Exploring a minibinder against a Romboutsia DUF1659 domain-containing protein

Target sequence: MSVVVTKNPSGLKMRFECGEDELTGKLKMRNKTYPNIKADATDEEVHAVGLALASLQSNNLVEIAKIDNSTLSL

Starting binder: QSYRELIKKAFTLAKMIILFGNAALFAIEDDDDDDDEKKKKKKKKLSSEEKSLRTRFIKSGRRLAAKEATGEIGESTYNEMKEFLEIAKKLFNQ

Computed backbone of the complex, before any changes:
């Protein structure tokens, strides 16, 4: 009996530094997650899209993450 | 080499349409300090301007992705890329 792996759609998470809260001094962070990326998209393709999206705005990009999802069954 | 960078960026973003489903082209946003105990709908209702921009982005991006295979960048294609990037900038601000 072997495990069946089903690759589900991936996600692109981007985390931005959005300045400082003047009252608390704490850095404001924003996450943007683009769901439902085709499971066969490569890491390189997703990363390139993330960099292109980041170039369209002025907040400092802190992280690009590709979130992969798999269902395991018998 | 701003022309090369503009071309590369435009085709990379047009490829986004191929890689992402139409409904997934637009992010789910949250603050980093939030607990993840509940997913809340962060999206506002779409204004008619936002709906129009989404439609224009998808249509223009599909046209540019189709043109990538030729490799030719004429004046009209360059202007189209600039317009596409302006639409993208309006859609994908923070």

The binder's first helix lies against a helical face of the target that includes E45, V49, A52, L53 and L56. A short binder strand pairs with the target's strand at N31 and T33, near the positively charged R15, R30 and K32. Target Y34 sits between the two surfaces. All structures and binding outcomes here are computed estimates, and none has been measured. Each mutant is made from the running best, initially the starting binder.

Binder E29, in the strand, forms a salt bridge with target K32, while D32, in the following loop, forms one with target R15 and a backbone hydrogen bond with M29. Does E29V+D32E weaken or strengthen the predicted grip? It weakens it, and the mutant is dropped. V29 makes a backbone bond to target T33, but E32 only grazes M29. Losing both salt bridges probably outweighs the new bond.

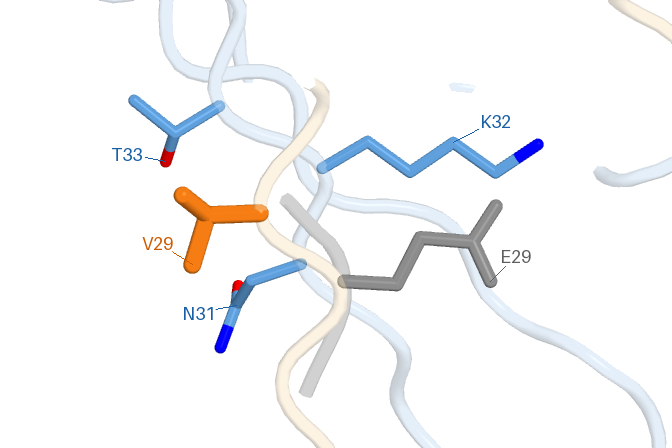
E29V beside target N31, K32 and T33, with the old side chain gray, the new one orange and target residues blue. Only one of the repeated predictions is pictured each time, with dashes for its possible hydrogen bonds; some don't hold up in repeat predictions, and the text doesn't count them.

In the binder's loops, A24 rests against target P35 and N36, and D31 forms a salt bridge with target R30. Would A24G+D31N bind any differently from the running best? No, predicted binding is essentially the same, and the starting binder stays. G24 skims the surface and N31 has no lasting partner, which suggests that neither original contact is essential.

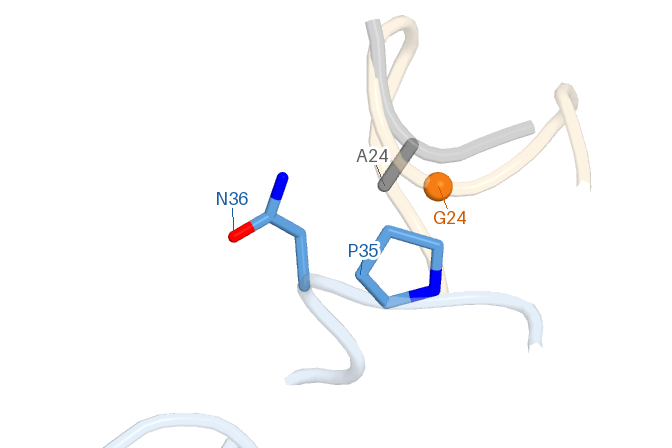
A24G beside target P35 and N36.

Binder K15, in the first helix, forms a salt bridge with target E45, strand residue I28 pairs with the backbone of target T33, and D32 holds target R15 and M29. Does K15L+I28Y+D32E cost us anything? Yes, predicted binding falls, so it is set aside. L15 lies against target E45 and V49, and Y28 against T33 and P35. E32 keeps the R15 bridge and bonds to target N31 but loses the M29 backbone bond. That loss, the missing E45 bridge, or the departure of binder T12 and F20 from V49 could be responsible.

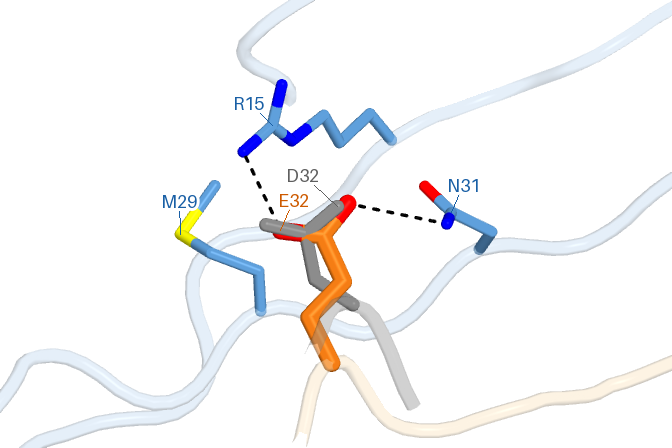
D32E beside target R15, M29 and N31.

Binder K9, in the first helix, hydrogen-bonds to target S55, while loop residue D33 has no regular partner. In the computational model, does K9V+D33E tighten or loosen the complex? It loosens it and is not kept. V9 hardly reaches the target, E33 stays free, and binder M16 leaves target Y34. Valine's short, nonpolar side chain cannot bond to S55, a plausible cause.

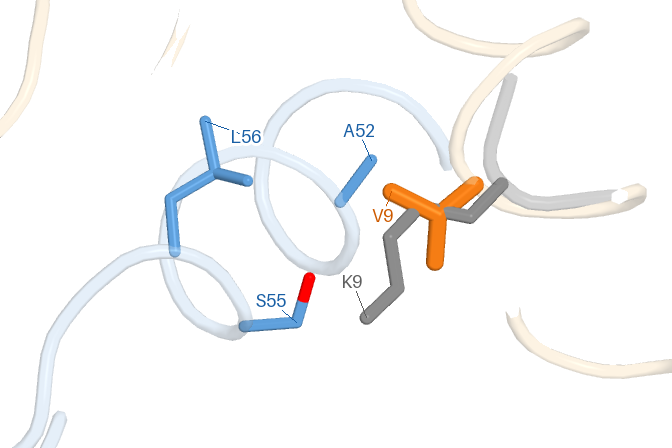
K9V beside target A52, S55 and L56.

Binder F20, in the first helix, nestles among target Y34, I37 and V49, and D32 holds target R15 and M29. What does F20Y+D32Y do to binding? It impairs predicted binding, so the running best stands. Y20 trades target V49 for P35 and N36, perhaps because its hydroxyl suits the hydrophobic patch poorly. Y32 leans on target R30 and gives up the old contacts, although binder D33 takes over the R15 bridge.

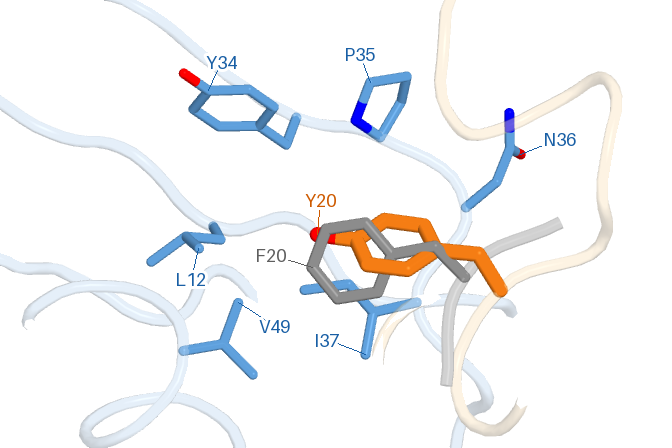
F20Y among target Y34, P35, N36, I37 and V49.

Binder D30, in the strand, pairs with the backbone of target N31, and the terminal Q94 brushes target K32. Is D30E+Q94D expected to increase affinity? No, little change is expected, and it is not adopted. E30 keeps the pairing, which needs no particular side-chain group, and D94 adds a backbone hydrogen bond with target R30 to no evident benefit.

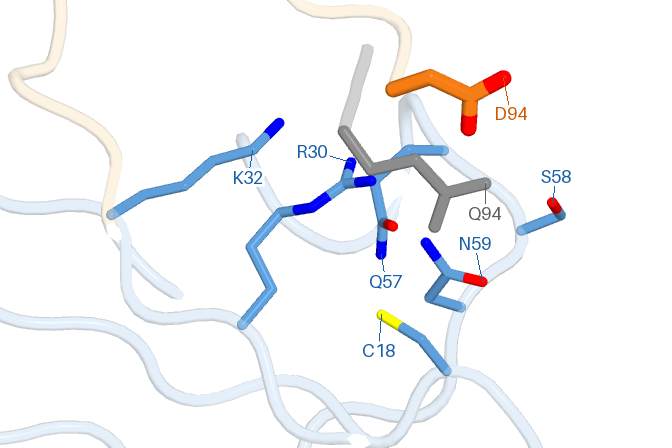
Q94D near target R30, K32, Q57 and S58.

Binder I28 and D30 pair with the backbone at target T33 and N31, and D31 forms its salt bridge with target R30. Does I28Y+D30S+D31N weaken or strengthen the grip? Neither, as the predicted grip is essentially unchanged, and the starting binder remains. Y28 adds packing against target T33 and P35, S30 adds a hydrogen bond to target N31, and binder N31 hydrogen-bonds to R30. These gains may offset the loss of the salt bridge and of binder I18's bond to target K38.

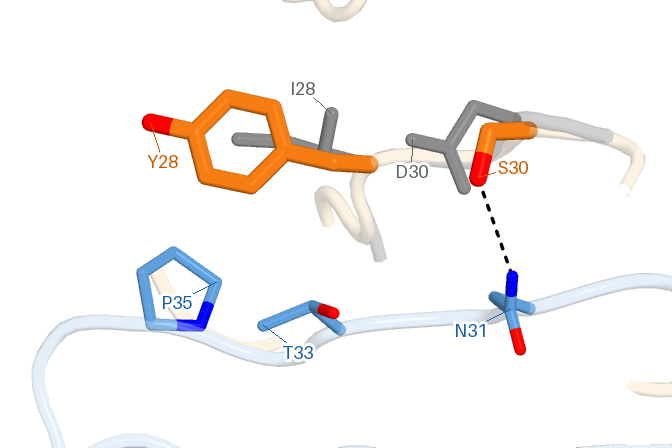
I28Y+D30S beside target N31, T33 and P35.

Binder F20 touches target Y34, I37 and V49, I28 pairs with target T33, and N93, in the tail, has no stable contact. Would F20M+I28Y+N93D bind any differently from the running best? Yes, it is predicted to bind more strongly, and it becomes the running best. M20 retains target Y34 and I37, Y28 and binder A23 both settle against target P35, and D93 lightly meets target L56, Q57 and S58. Flexible, nonpolar methionine may let the binder reseat while tyrosine covers the proline ring, but no single replacement can be credited.

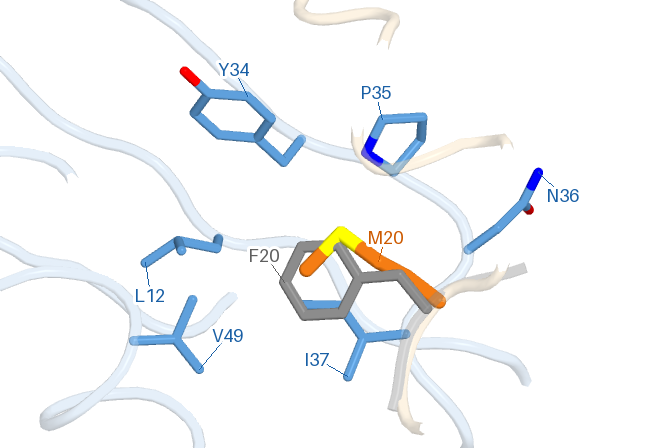
F20M among target Y34, P35, I37 and V49.

Binder A24 now only brushes target Y34, D31 brushes target M29 and R30, and D30 hydrogen-bonds to target N31. Does A24G+D30S+D31N cost us anything? Yes, some predicted binding is lost, and the mutant is dropped. S30 preserves the bonds and the other two touch only lightly, but binder A23 slips off target P35. Glycine may loosen a loop that matters more in this background, though the contacts do not settle why previously tolerated replacements now hurt.

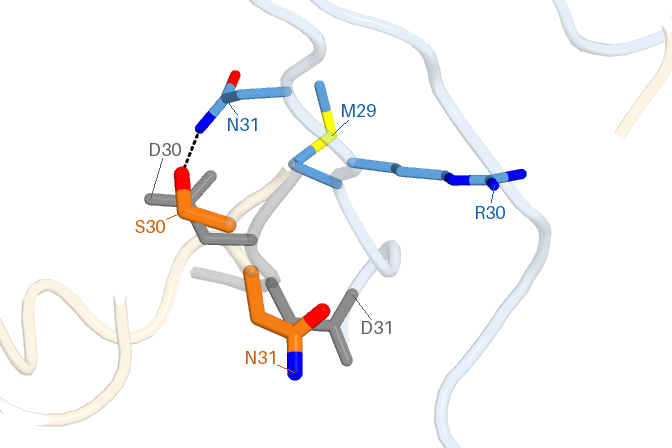
D30S+D31N beside target M29, R30 and N31.

Late in the binder's first helix, I18 grazes target K38, while L19 bonds to that residue's backbone and rests on target A41. Binder E29 bridges to target K32. In the computational model, does I18M+L19A+E29Q tighten or loosen the complex? It loosens it greatly and is discarded. The binder can no longer be placed reliably, so its new contacts are unknown. Removing leucine's bulk and glutamate's charge may both contribute.

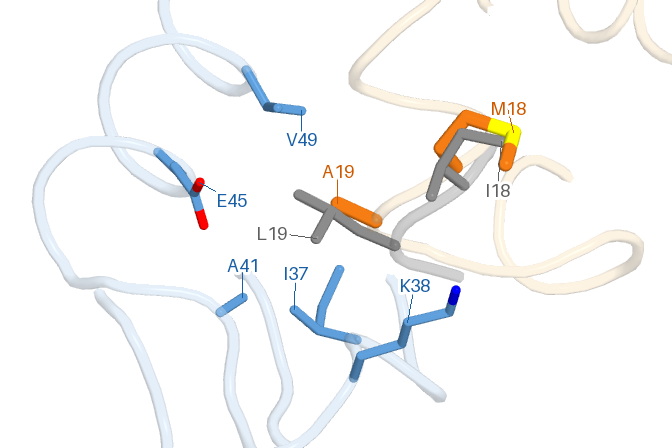
I18M+L19A with target I37, K38, A41 and E45.

Binder Y28 holds target T33 and P35, E29 bridges to target K32, and the binder's own K38 sits in a loop without a steady partner. What does Y28Q+E29M+K38G do to binding? It severely impairs predicted binding and is not kept. The binder shifts, with Q28 against target Y34 and binder M29 scarcely reaching it. Backbone pairing with target T33 and N31 disappears, so a displaced strand is the likely explanation.

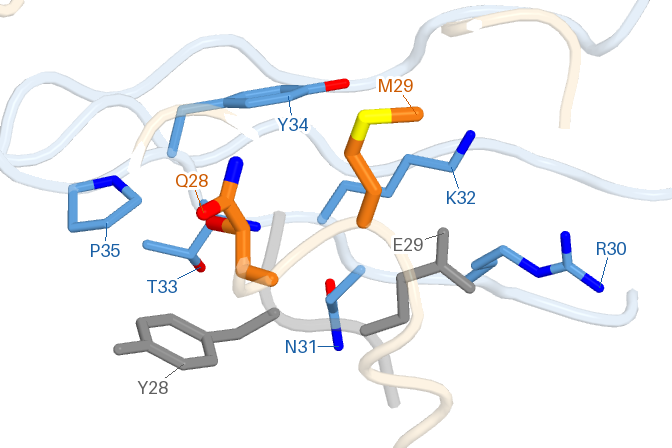
Y28Q+E29M along target R30 through P35.

In the loop before the binder's strand, A23 lies against target P35 and N36, and F26 skims target T33, Y34 and P35. Is A23E+F26Y expected to increase affinity? No, a decrease is expected, and the running best stays. Y26 remains peripheral, while E23 keeps N36 but loses P35. A long, charged side chain probably suits the proline ring less well than alanine does.

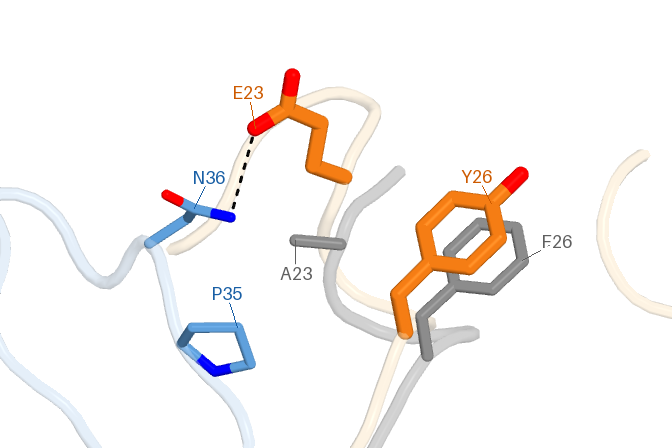
A23E+F26Y beside target P35 and N36.

Binder L19 holds target K38 and A41, E29 bridges to target K32, and D93 grazes target L56 through S58. Does L19E+E29Y+D93P weaken or strengthen the predicted grip? It weakens it sharply, and the mutant is dropped. No dependable arrangement of the complex emerges. A negative charge near target A41 and E45 could be unfavorable, but both mutants that replace L19 also replace E29, so the effects cannot be separated.

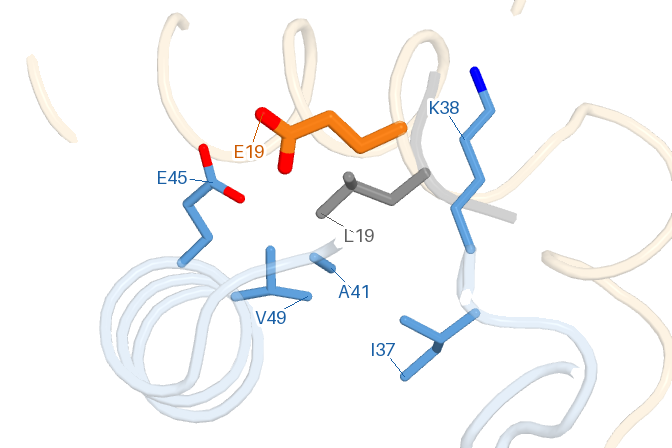
L19E with target I37, K38, A41 and E45.

Binder K15 forms a salt bridge with target E45, and D32 forms one with target R15 while bonding to N31. Would K15Y+D32M bind any differently from the running best? Yes, it is predicted to bind far more weakly and is set aside. Y15 still touches and hydrogen-bonds to E45, but M32 hardly meets target N31. Giving up both charge pairs together probably explains the drop.

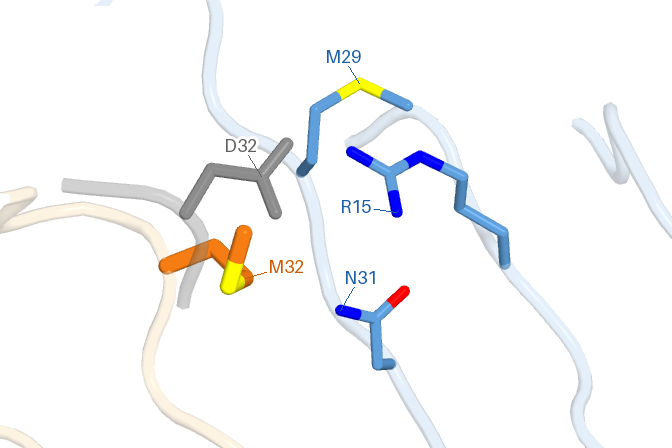
D32M beside target R15, M29 and N31.

Binder A27, just before the strand, rests on target Y34, and D30 hydrogen-bonds to target N31. Does A27P+D30S cost us anything? No, it gains predicted binding and becomes the running best. P27 keeps the Y34 contact and S30 the backbone pairing. Elsewhere, binder K89 bonds to the backbone of target L56, and binder M16 leaves Y34. Proline may stiffen the entry to the strand, since earlier mutants carrying D30S bring no gain, but A27P is not tested alone.

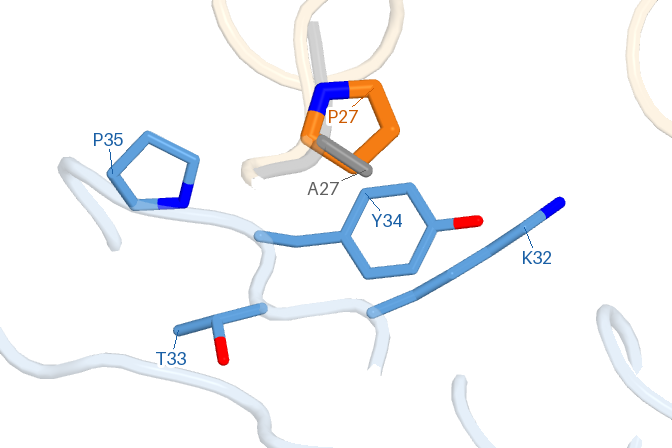
A27P beside target K32, T33, Y34 and P35.

Binder K15 still bridges to target E45, but E29 now merely lies against target K32, and D32 only grazes target M29 and N31. In the computational model, does K15L+E29V+D32E tighten or loosen the complex? Neither, as modelled binding is about unchanged, and the running best stays. L15 touches target E45 and V29 touches target R30, while E32 bridges to target R15 and bonds to M29 and N31. The gains at E32 may balance the lost E45 bridge, and this time E29 has no salt bridge to lose.

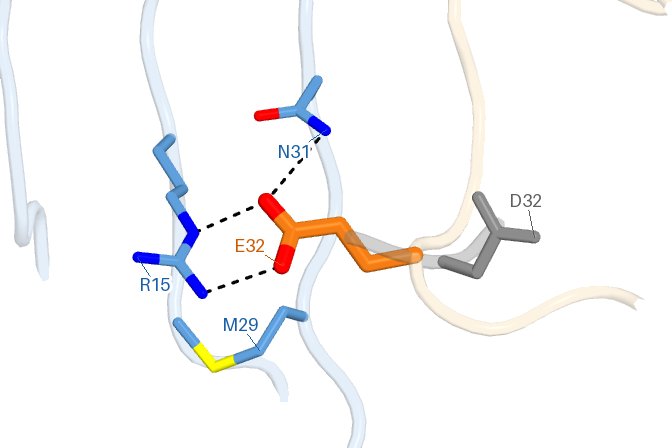
D32E with target R15, M29 and N31.

The best design overall carries F20M+A27P+I28Y+D30S+N93D. It is predicted to bind far better than the starting binder, and its interface is modelled with confidence.

Final binder: QSYRELIKKAFTLAKMIILMGNAALFPYESDDDDDDEKKKKKKKKLSSEEKSLRTRFIKSGRRLAAKEATGEIGESTYNEMKEFLEIAKKLFDQ

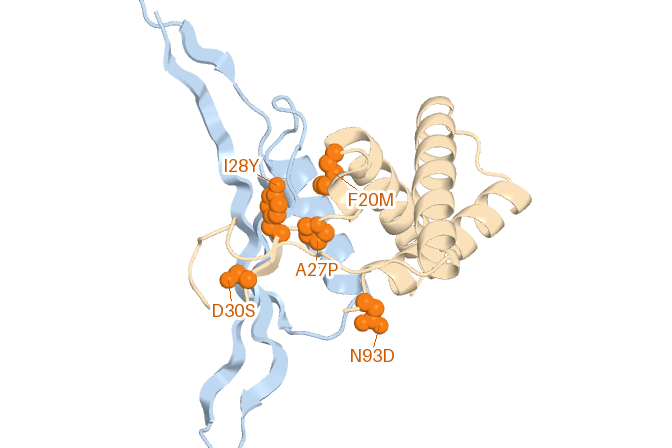
The final complex, with the target pale blue, the binder pale orange and side chains that differ from the start as orange spheres.

The predictions favor a largely nonpolar binder face, with T12, L13, M16 and F92 covering the target's helix from A48 to L56. Around it, they favor lysines at binder positions 9 and 15 for target S55 and E45, leucine at 19 beside target K38 and A41, and a nonpolar side chain such as methionine at 20 against target Y34 and I37. They also favor a small residue at 23 and tyrosine at 28 against target P35, proline at 27 against Y34, and intact backbone pairing from 28 and 30 to target T33 and N31. Position 30 accepts aspartate, glutamate or serine.

The predictions disfavor mutants that displace the strand, uncover target P35, replace binder L19 and E29 together, or remove salt bridges at 15, 29 and 32 without compensation. Because every mutant combines replacements, these preferences are inferences, and they can shift with the rest of the design.